# A nanobody against an HTH HARE-type domain

The surface this nanobody covers combines a charged helical patch with short strands and loops that expose threonine, methionine and aromatic side chains. It belongs to an HTH HARE-type domain-containing protein from Rhodothermales.

Target sequence: MTRYTSLTDRAVRAAAVLDAERTGTTTTLDVKRELRDRGYWATQGDVSRRLARIASGEGWPWWGMGRFRLYGVPARGQRGPAVASRAALVN

Starting nanobody: QVQLQESGGGLVQAGGSLRLSCVASGRTDILYYMVWFRQAPGKERKFVAAIYKDDTASAESVKGRFTISRDNAKNTVHLQMNSLKPEDTAVYYCHSKNKYTRDHYWGKGTQVTVSS

Computed backbone of the complex, before any changes:
């Protein structure tokens, strides 16, 4: 049984911020995985396009890593303390 | 299980060089791209450089001075740090993820101290 939720820029941004909580960085592939875990049908192309738009609009630095990008996700503009917490990092 | 171990840190004068190594052992076939982060006292951990296969990236603050490279035969990633500045003083950590589960793996860190 497969359920799909339509992908939005808001969902992509939220997934990126969540994934970047531990390191300050995220990637196209990590965001895609996070979205799929949350029940979105997230293709790499759609995630890539939406992340590029978000990063351009919000000034996230990025670097190419072959077939995906690594993004820096600034702490500025975070809403609430839970997203920025480093206390959840586990080795 | 996977273990990451950094080495090569130390005390060096400004303008000097150091070469850091990160050796991966255990189930290294599950590892994804490799990243160096650094953390200065009282500051947030920051991205320094990353490598995946033949593709590399580095933070603007270290571009042209630091070079990341990989020795796949030894499961080792290197960070060659040239033209070191006091602001490069930090604990340097290597990091990777399990490409299937997204579990994070960190080394214990290696201290780099650059004196003026």
């Amino acid at each position: 049984m497969t359920r799909y939720t339509s992908l939005t820029d808001r969902a992509v941004r939220a997934a990126a911020v969540l994934d970047a909580e531990r390191t300050g960085t995220t990637t196209t592939l990590d965001v895609k995985r996070e979205l799929r875990d949350r029940g979105y049908w997230a293709t790499q192309g759609d995630v890539s396009r939406r992340l590029a738009r978000i990063a351009s609009g919000e000034g996230w630095p990025w670097w190419g890593m072959g077939r995906f990008r690594l993004y820096g996700v600034p702490a500025r503009g975070q809403r609430g303390p839970a997203v920025a917490s480093r206390a959840a990092l586990v080795n | 299980q996977v273990q990451l171990q950094e080495s090569g840190g130390g005390l060096v004068q400004a303008g000097g060089s150091l070469r850091l190594s990160c050796v991966a052992s255990g189930r290294t076939d599950i590892l994804y791209y490799m990243v160096w982060f650094r953390q200065a006292p009282g500051k947030e951990r920051k991205f320094v450089a990353a490598i995946y296969k033949d593709d590399t990236a580095s933070a603007e603050s270290v571009k042209g001075r630091f070079t990341i490279s990989r020795d796949n035969a030894k499961n080792t990633v290197h960070l060659q740090m040239n033209s070191l500045k006091p602001e490069d003083t930090a604990v340097y950590y290597c990091h990777s993820k399990n490409k299937y589960t997204r579990d994070h793996y960190w080394g214990k860190g290696t201290q780099v101290t650059v004196s003026s």

Residues are numbered sequentially along each chain, not by an antibody scheme. All structures and binding outcomes here are computed, and none comes from an experiment.

At the start, the binder's CDR3 loop faces the target's helical Asp19, Asp30, Arg33, Glu34 and Asp37. CDR2 lies along the target's stretch from Trp63 to Phe68, CDR1 sits near its Thr27 and Leu29, and framework aromatics cover its Thr23, Thr25 and Leu70. Every mutation is in the binder, and each variant is compared with the working design, the best one so far.

## CDR2 and CDR3 across the target's face

What happens with phenylalanine in place of Ile51, leucine in place of Thr56 and serine in place of Ala57? The modelled interaction gets much weaker, and the working design stays as it is. Of these CDR2 residues, Ala57 rests against the target's Trp63, while the others only graze the region around its Met65. The variant has no reliable pose, so the loss cannot be traced to one mutation.

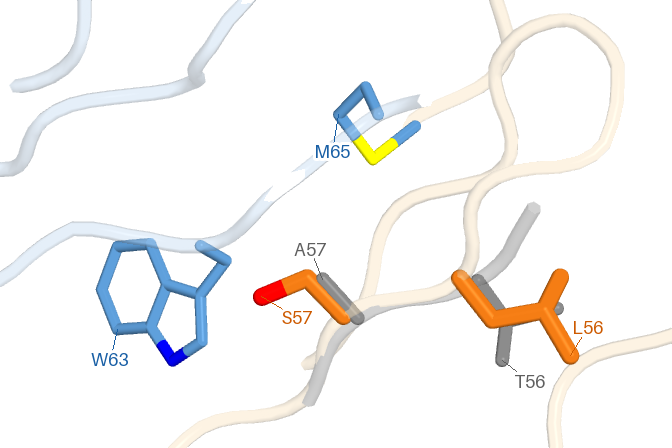
Serine in place of Ala57 and leucine in place of Thr56, laid onto the earlier design's pose near Trp63 and Met65, with old side chains gray, new ones orange and target residues blue. Each close-up shows one of several predicted models, with close polar atoms joined by dashes; the discussion ignores those that don't recur across predictions.

How does the binder fare with glutamine in place of Tyr52, isoleucine in place of Tyr100 and tyrosine in place of Arg102? This set is expected to hurt badly and is dropped. Tyr52 normally lies against the target's Phe68, Tyr100 hydrogen-bonds through its backbone to the target's Arg33, and Arg102 forms salt bridges with its Glu34 and Asp37. Losing aromatic packing and charge pairing together could be the cause, but no dependable pose emerges to check.

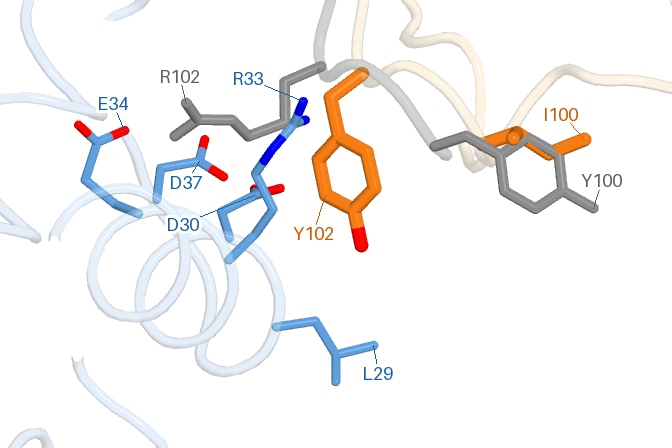
Tyrosine in place of Arg102 and isoleucine in place of Tyr100, with the target's Asp30, Arg33, Glu34 and Asp37.

What does asparagine in place of Asp55 do? Predicted binding is essentially unchanged, so Asp55 stays. Either side chain touches the target's Met65 and Gly66 and hydrogen-bonds to the Gly66 backbone. The negative charge seems unimportant at this spot.

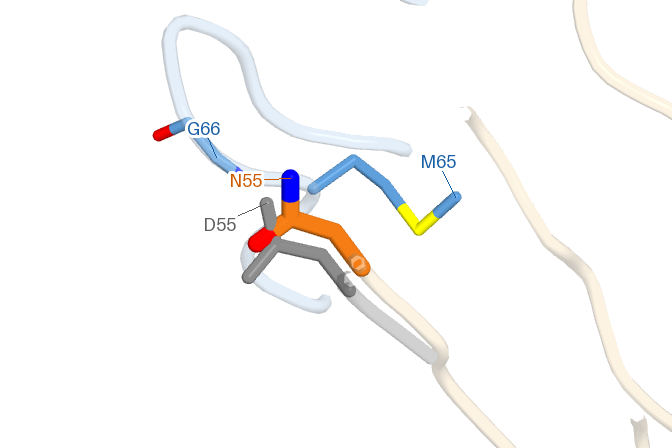
Asparagine in place of Asp55, beside the target's Met65 and Gly66.

What follows from tyrosine in place of Lys97, histidine in place of Arg102 and glutamine in place of His104? The modelled interaction weakens sharply, and none is kept. Lys97 pairs with the target's Asp19 and Asp30, Arg102 with its Glu34 and Asp37, and His104 leans on its Arg22. Stripping positive charge from a loop that faces so many acids is a plausible cause, though the new pose is too uncertain to interpret.

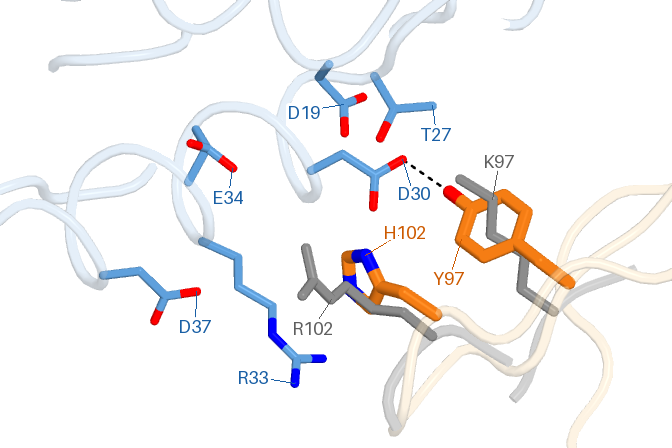
Histidine in place of Arg102 and tyrosine in place of Lys97, near the target's Asp19, Asp30, Glu34 and Asp37.

## CDR1 and the other loops around Phe68

What is the effect of phenylalanine in place of Tyr33? The modelled interaction gets stronger, and Phe33 enters the working design. Without its hydroxyl, this CDR1 ring gives up a hydrogen bond to the target's Asp30, but it keeps touching Thr27 and Phe68 and now reaches Leu70. The binder's Tyr32 also gains a hydrogen bond to the target's Thr27. A better fit against these uncharged neighbors may outweigh the lost bond.

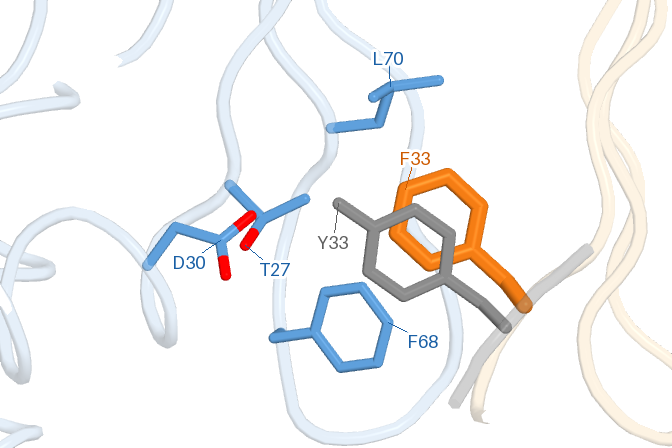
Phenylalanine in place of Tyr33, among the target's Thr27, Asp30, Phe68 and Leu70.

What about arginine in place of Tyr52, asparagine in place of Thr56 and histidine in place of Arg102? The combination is expected to hurt, and it is set aside. Arg52 still meets the target's Phe68, and position 56 remains peripheral. His102 offers only a hydrogen bond to the target's Asp37, where arginine made salt bridges with Glu34 and Asp37, and the binder's Tyr32 loses its bond to Thr27. Lost charge pairing is a reasonable suspect, but this variant does not isolate it.

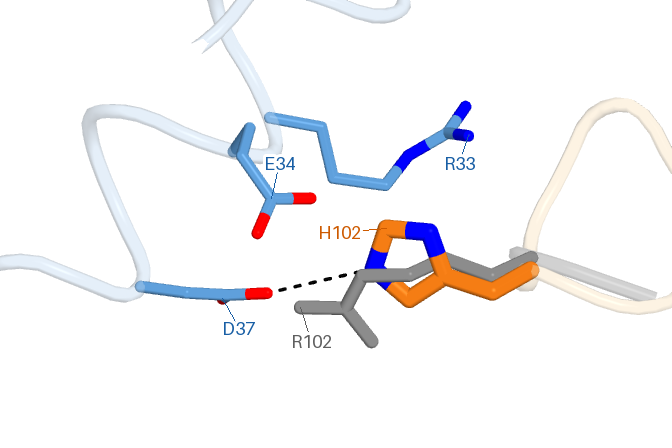
Histidine in place of Arg102, facing the target's Arg33, Glu34 and Asp37.

## CDR2 beside Trp63

How do phenylalanine in place of Ile51, isoleucine in place of Tyr52 and isoleucine in place of Ala57 perform? Predicted binding falls steeply, leaving the working design unchanged. The mutations remove the ring that meets the target's Phe68 and add bulk near its Trp63 and Met65. With no trustworthy pose, their separate effects are unknown.

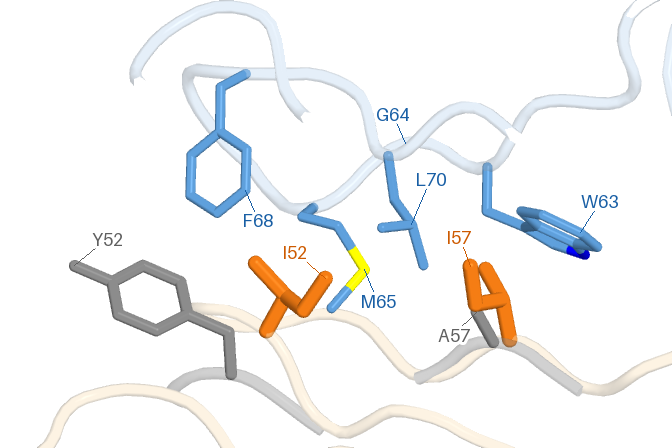
Isoleucine in place of both Ala57 and Tyr52, laid onto the earlier design's pose near the target's Trp63, Met65 and Phe68.

And valine in place of Ala57, on its own? The modelled interaction becomes far weaker, so alanine stays. Valine touches more of the target, adding Gly64 and Met65 to Trp63. Elsewhere, however, the binder's Phe47 leaves the target's Thr25, Phe33 leaves Leu70, and Tyr32 loses its hydrogen bond to Thr27. The branched side chain may act as a wedge, gaining local contact while unseating the wider interface.

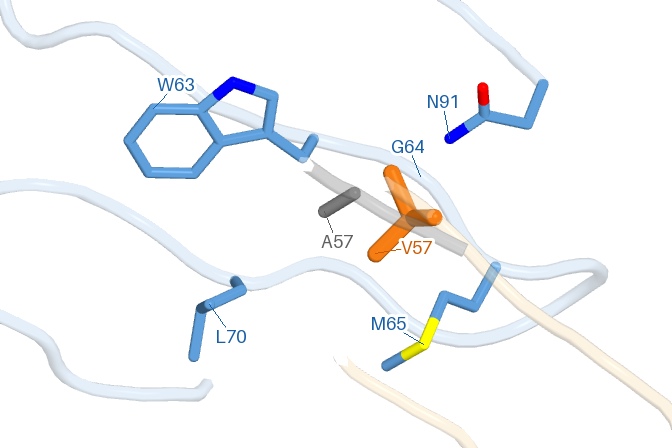
Valine in place of Ala57, next to the target's Trp63, Gly64 and Met65.

## CDR3 at the charged helices

What comes of arginine in place of Lys97? It is expected to help, and Arg97 joins Phe33 in the working design. Arginine preserves the salt bridges to the target's Asp19 and Asp30 and adds a hydrogen bond to the backbone of its Thr25. The broad guanidinium group can donate hydrogen bonds in several directions, which probably suits a site between acids.

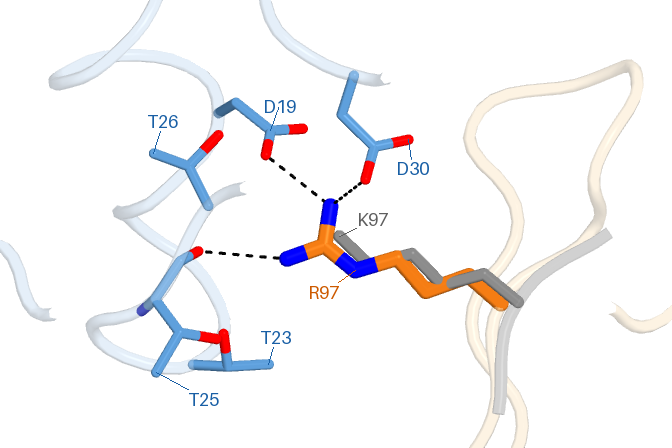
Arginine in place of Lys97, with the target's Asp19, Thr25 and Asp30.

Does phenylalanine in place of Asn98 change anything? The modelled interaction gets weaker, and the mutation is discarded. Neither residue is in steady touch with the target, although the neighboring Arg97 loses its bond to the target's Thr25 backbone. An indirect effect on loop shape is possible, but the contacts offer no firm explanation.

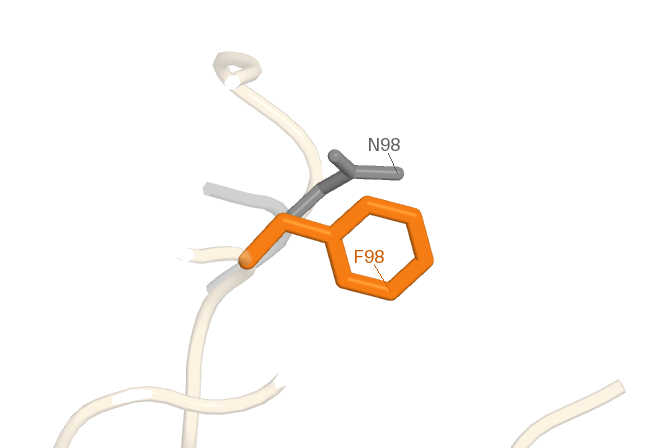
Phenylalanine in place of Asn98, with no target residue near enough to draw.

What happens with glutamate in place of Tyr100? Predicted binding holds about level, and Tyr100 remains. Both residues merely brush the target's Arg33, so the new negative charge forms no salt bridge. Arg97 again loses its bond to the target's Thr25, this time without evident cost, suggesting that this bond is not decisive.

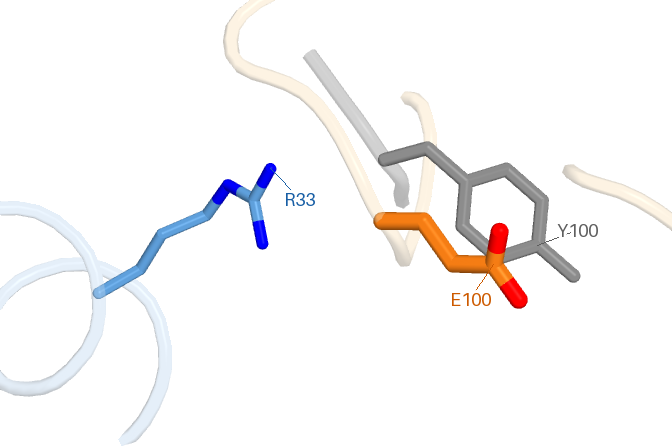
Glutamate in place of Tyr100, near the target's Arg33.

## Across the three loops

What results from tyrosine in place of Phe33, tyrosine in place of Asp55 and glycine in place of Ala57? The modelled interaction strengthens, and all three are carried forward alongside Arg97. The restored Tyr33 trades contact with the target's Leu70 for a hydrogen bond to Asp30. Tyr55 covers the target's Gly66 as well as Met65, while Gly57 only skims Trp63 and Met65.

Farther away, the binder's Arg102 gains a salt bridge to the target's Asp19 and settles against Asp30 and Arg33, though Arg97 loses its bond to Thr25. The binder may be seated slightly differently, but no single mutation can take the credit. Phenylalanine's earlier advantage at position 33 may or may not hold in this setting.

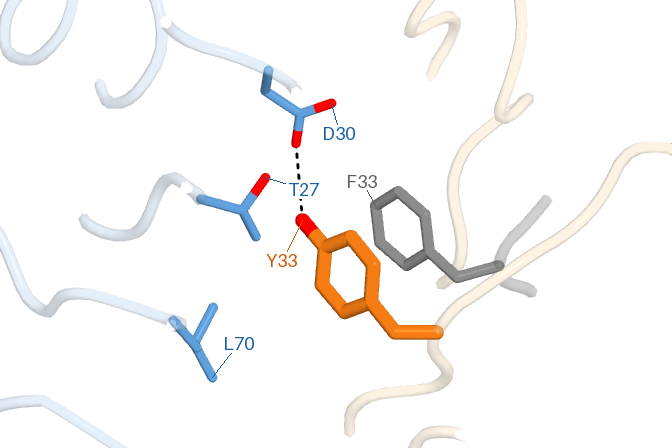
Tyrosine in place of Phe33, with the target's Thr27, Asp30 and Leu70.

How does leucine in place of Tyr100 compare? It makes little predicted difference and is not adopted. Where tyrosine only grazes the target's Arg33, Leu100 forms a hydrogen bond to it through the backbone. That bond needs no particular side chain, consistent with the tolerance seen for glutamate.

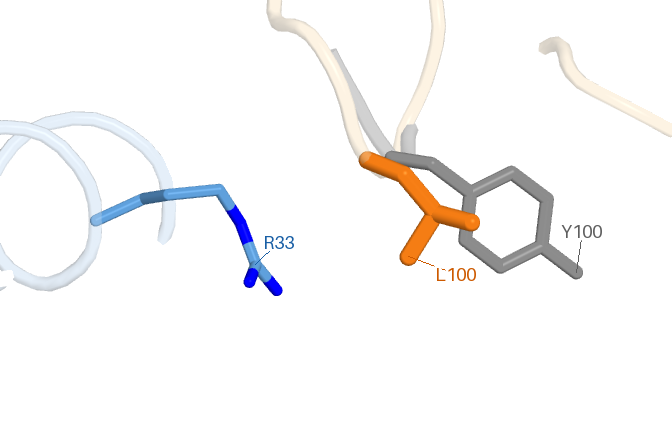
Leucine in place of Tyr100, beside the target's Arg33.

What does serine in place of Gly57 bring? It is expected to hurt, so glycine stays. Serine presses against the target's Trp63 and hydrogen-bonds to the Gly64 backbone. Meanwhile the binder's Tyr32 loses its bond to the target's Thr27, Phe47 comes off Thr25, and Tyr52 comes off Met65. As with valine, a local gain seems to be paid for elsewhere.

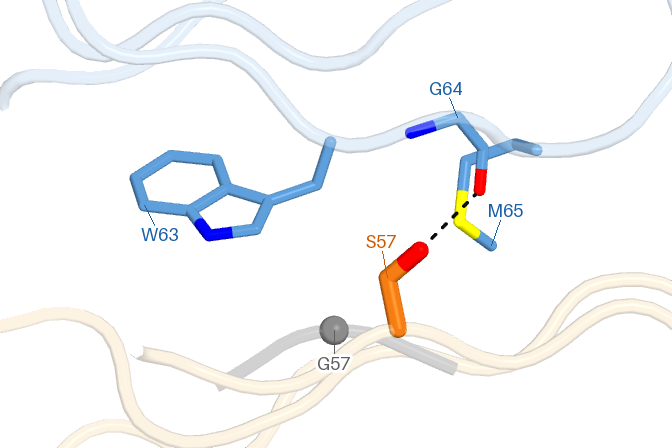
Serine in place of Gly57, near the target's Trp63, Gly64 and Met65.

What is the outcome with aspartate in place of Arg97? The modelled interaction gets much weaker, and Arg97 is retained. The salt bridges from this position to the target's Asp19 and Asp30 disappear, and Asp97 puts a negative charge close to Asp30. The binder's Tyr33 also loses its hydrogen bond to that residue. Repulsion replacing attraction is the likely explanation.

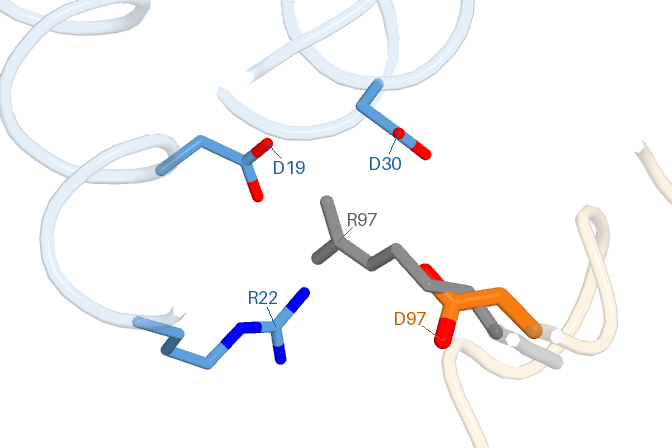
Aspartate in place of Arg97, with the target's Asp19, Arg22 and Asp30.

What about asparagine in place of Ser58? The prediction hardly moves, and Ser58 stays. Both residues hydrogen-bond to the target's Trp63 through their own backbone, which probably explains why the side chain matters little.

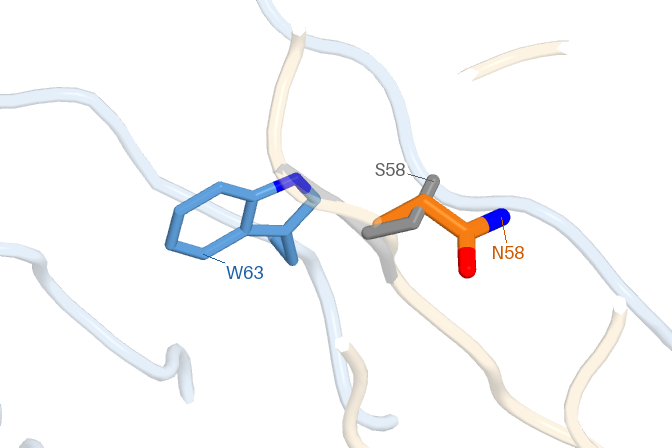
Asparagine in place of Ser58 beside the target's Trp63, with the old binder laid onto the new pose.

How does the binder respond to serine in place of Tyr32? Predicted binding is about the same, and the working design keeps tyrosine. Tyr32 hydrogen-bonds to the target's Thr27 and Asp30 and lies against Leu29 and Phe68, whereas serine makes no lasting contact. The contacts do not explain why so much can go at no apparent cost.

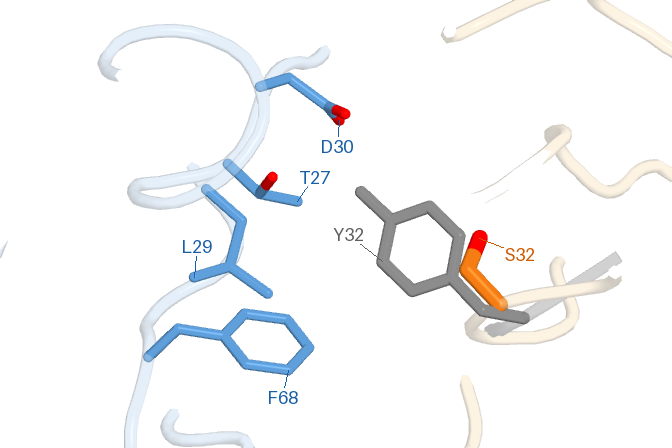
Serine in place of Tyr32, with the target's Thr27, Leu29, Asp30 and Phe68.

What does isoleucine in place of Gly57 do? It is expected to hurt greatly, and Gly57 is kept. Isoleucine reaches the target's Trp63 and Leu70, while the binder's Phe47 loses touch with Thr25. The same framework contact disappears with valine and serine, supporting the inference that added bulk here props the surfaces apart.

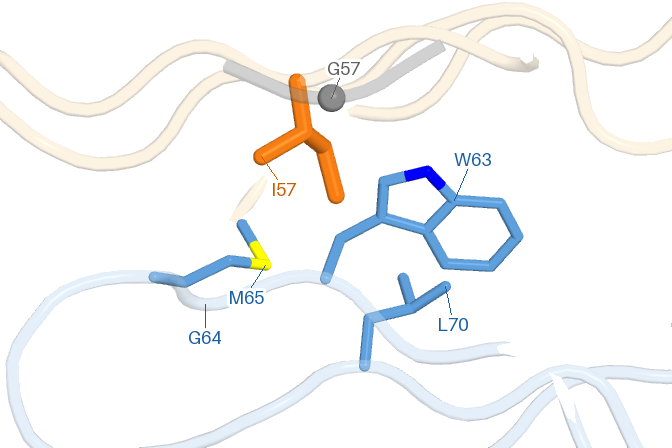
Isoleucine in place of Gly57, among the target's Trp63, Gly64, Met65 and Leu70.

## What this target wants from a binder

The best design overall has tyrosine in place of Asp55, glycine in place of Ala57 and arginine in place of Lys97, with position 33 back at its original tyrosine. Its interface is confidently modelled, and its predicted binding is far stronger than the starting nanobody's.

Final nanobody: QVQLQESGGGLVQAGGSLRLSCVASGRTDILYYMVWFRQAPGKERKFVAAIYKDYTGSAESVKGRFTISRDNAKNTVHLQMNSLKPEDTAVYYCHSRNKYTRDHYWGKGTQVTVSS

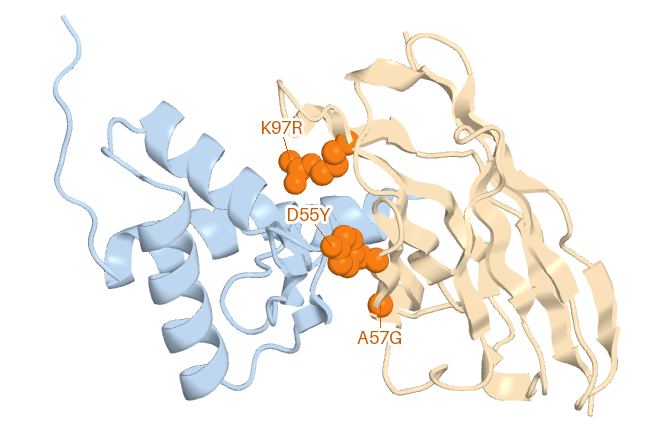
The whole final complex, with the target pale blue, the binder pale orange and the side chains that differ from the start as orange spheres.

The predictions favor positive charge in CDR3, facing the target's Asp19, Asp30, Glu34 and Asp37. At binder position 97, arginine does better than lysine, and aspartate does far worse. Arg102 also looks worth keeping, although it is only ever replaced alongside other mutations.

Over the target's strands and loops, the favored design uses aromatic rings: Tyr33 on Thr27, Tyr52 on Met65 and Phe68, and Tyr55 on Met65 and Gly66. The binder's framework Phe37, Phe47 and Trp106, never varied here, together cover the target's Thr23, Thr25, Trp63 and Leu70. Beside that Trp63, the predictions favor the smallest residues at binder position 57, glycine or alanine.

Binder positions 32, 58 and 100 tolerate the single mutations tried. What the predictions discourage is negative charge at position 97, phenylalanine at 98, and serine or a branched side chain at 57, even when it adds contacts of its own.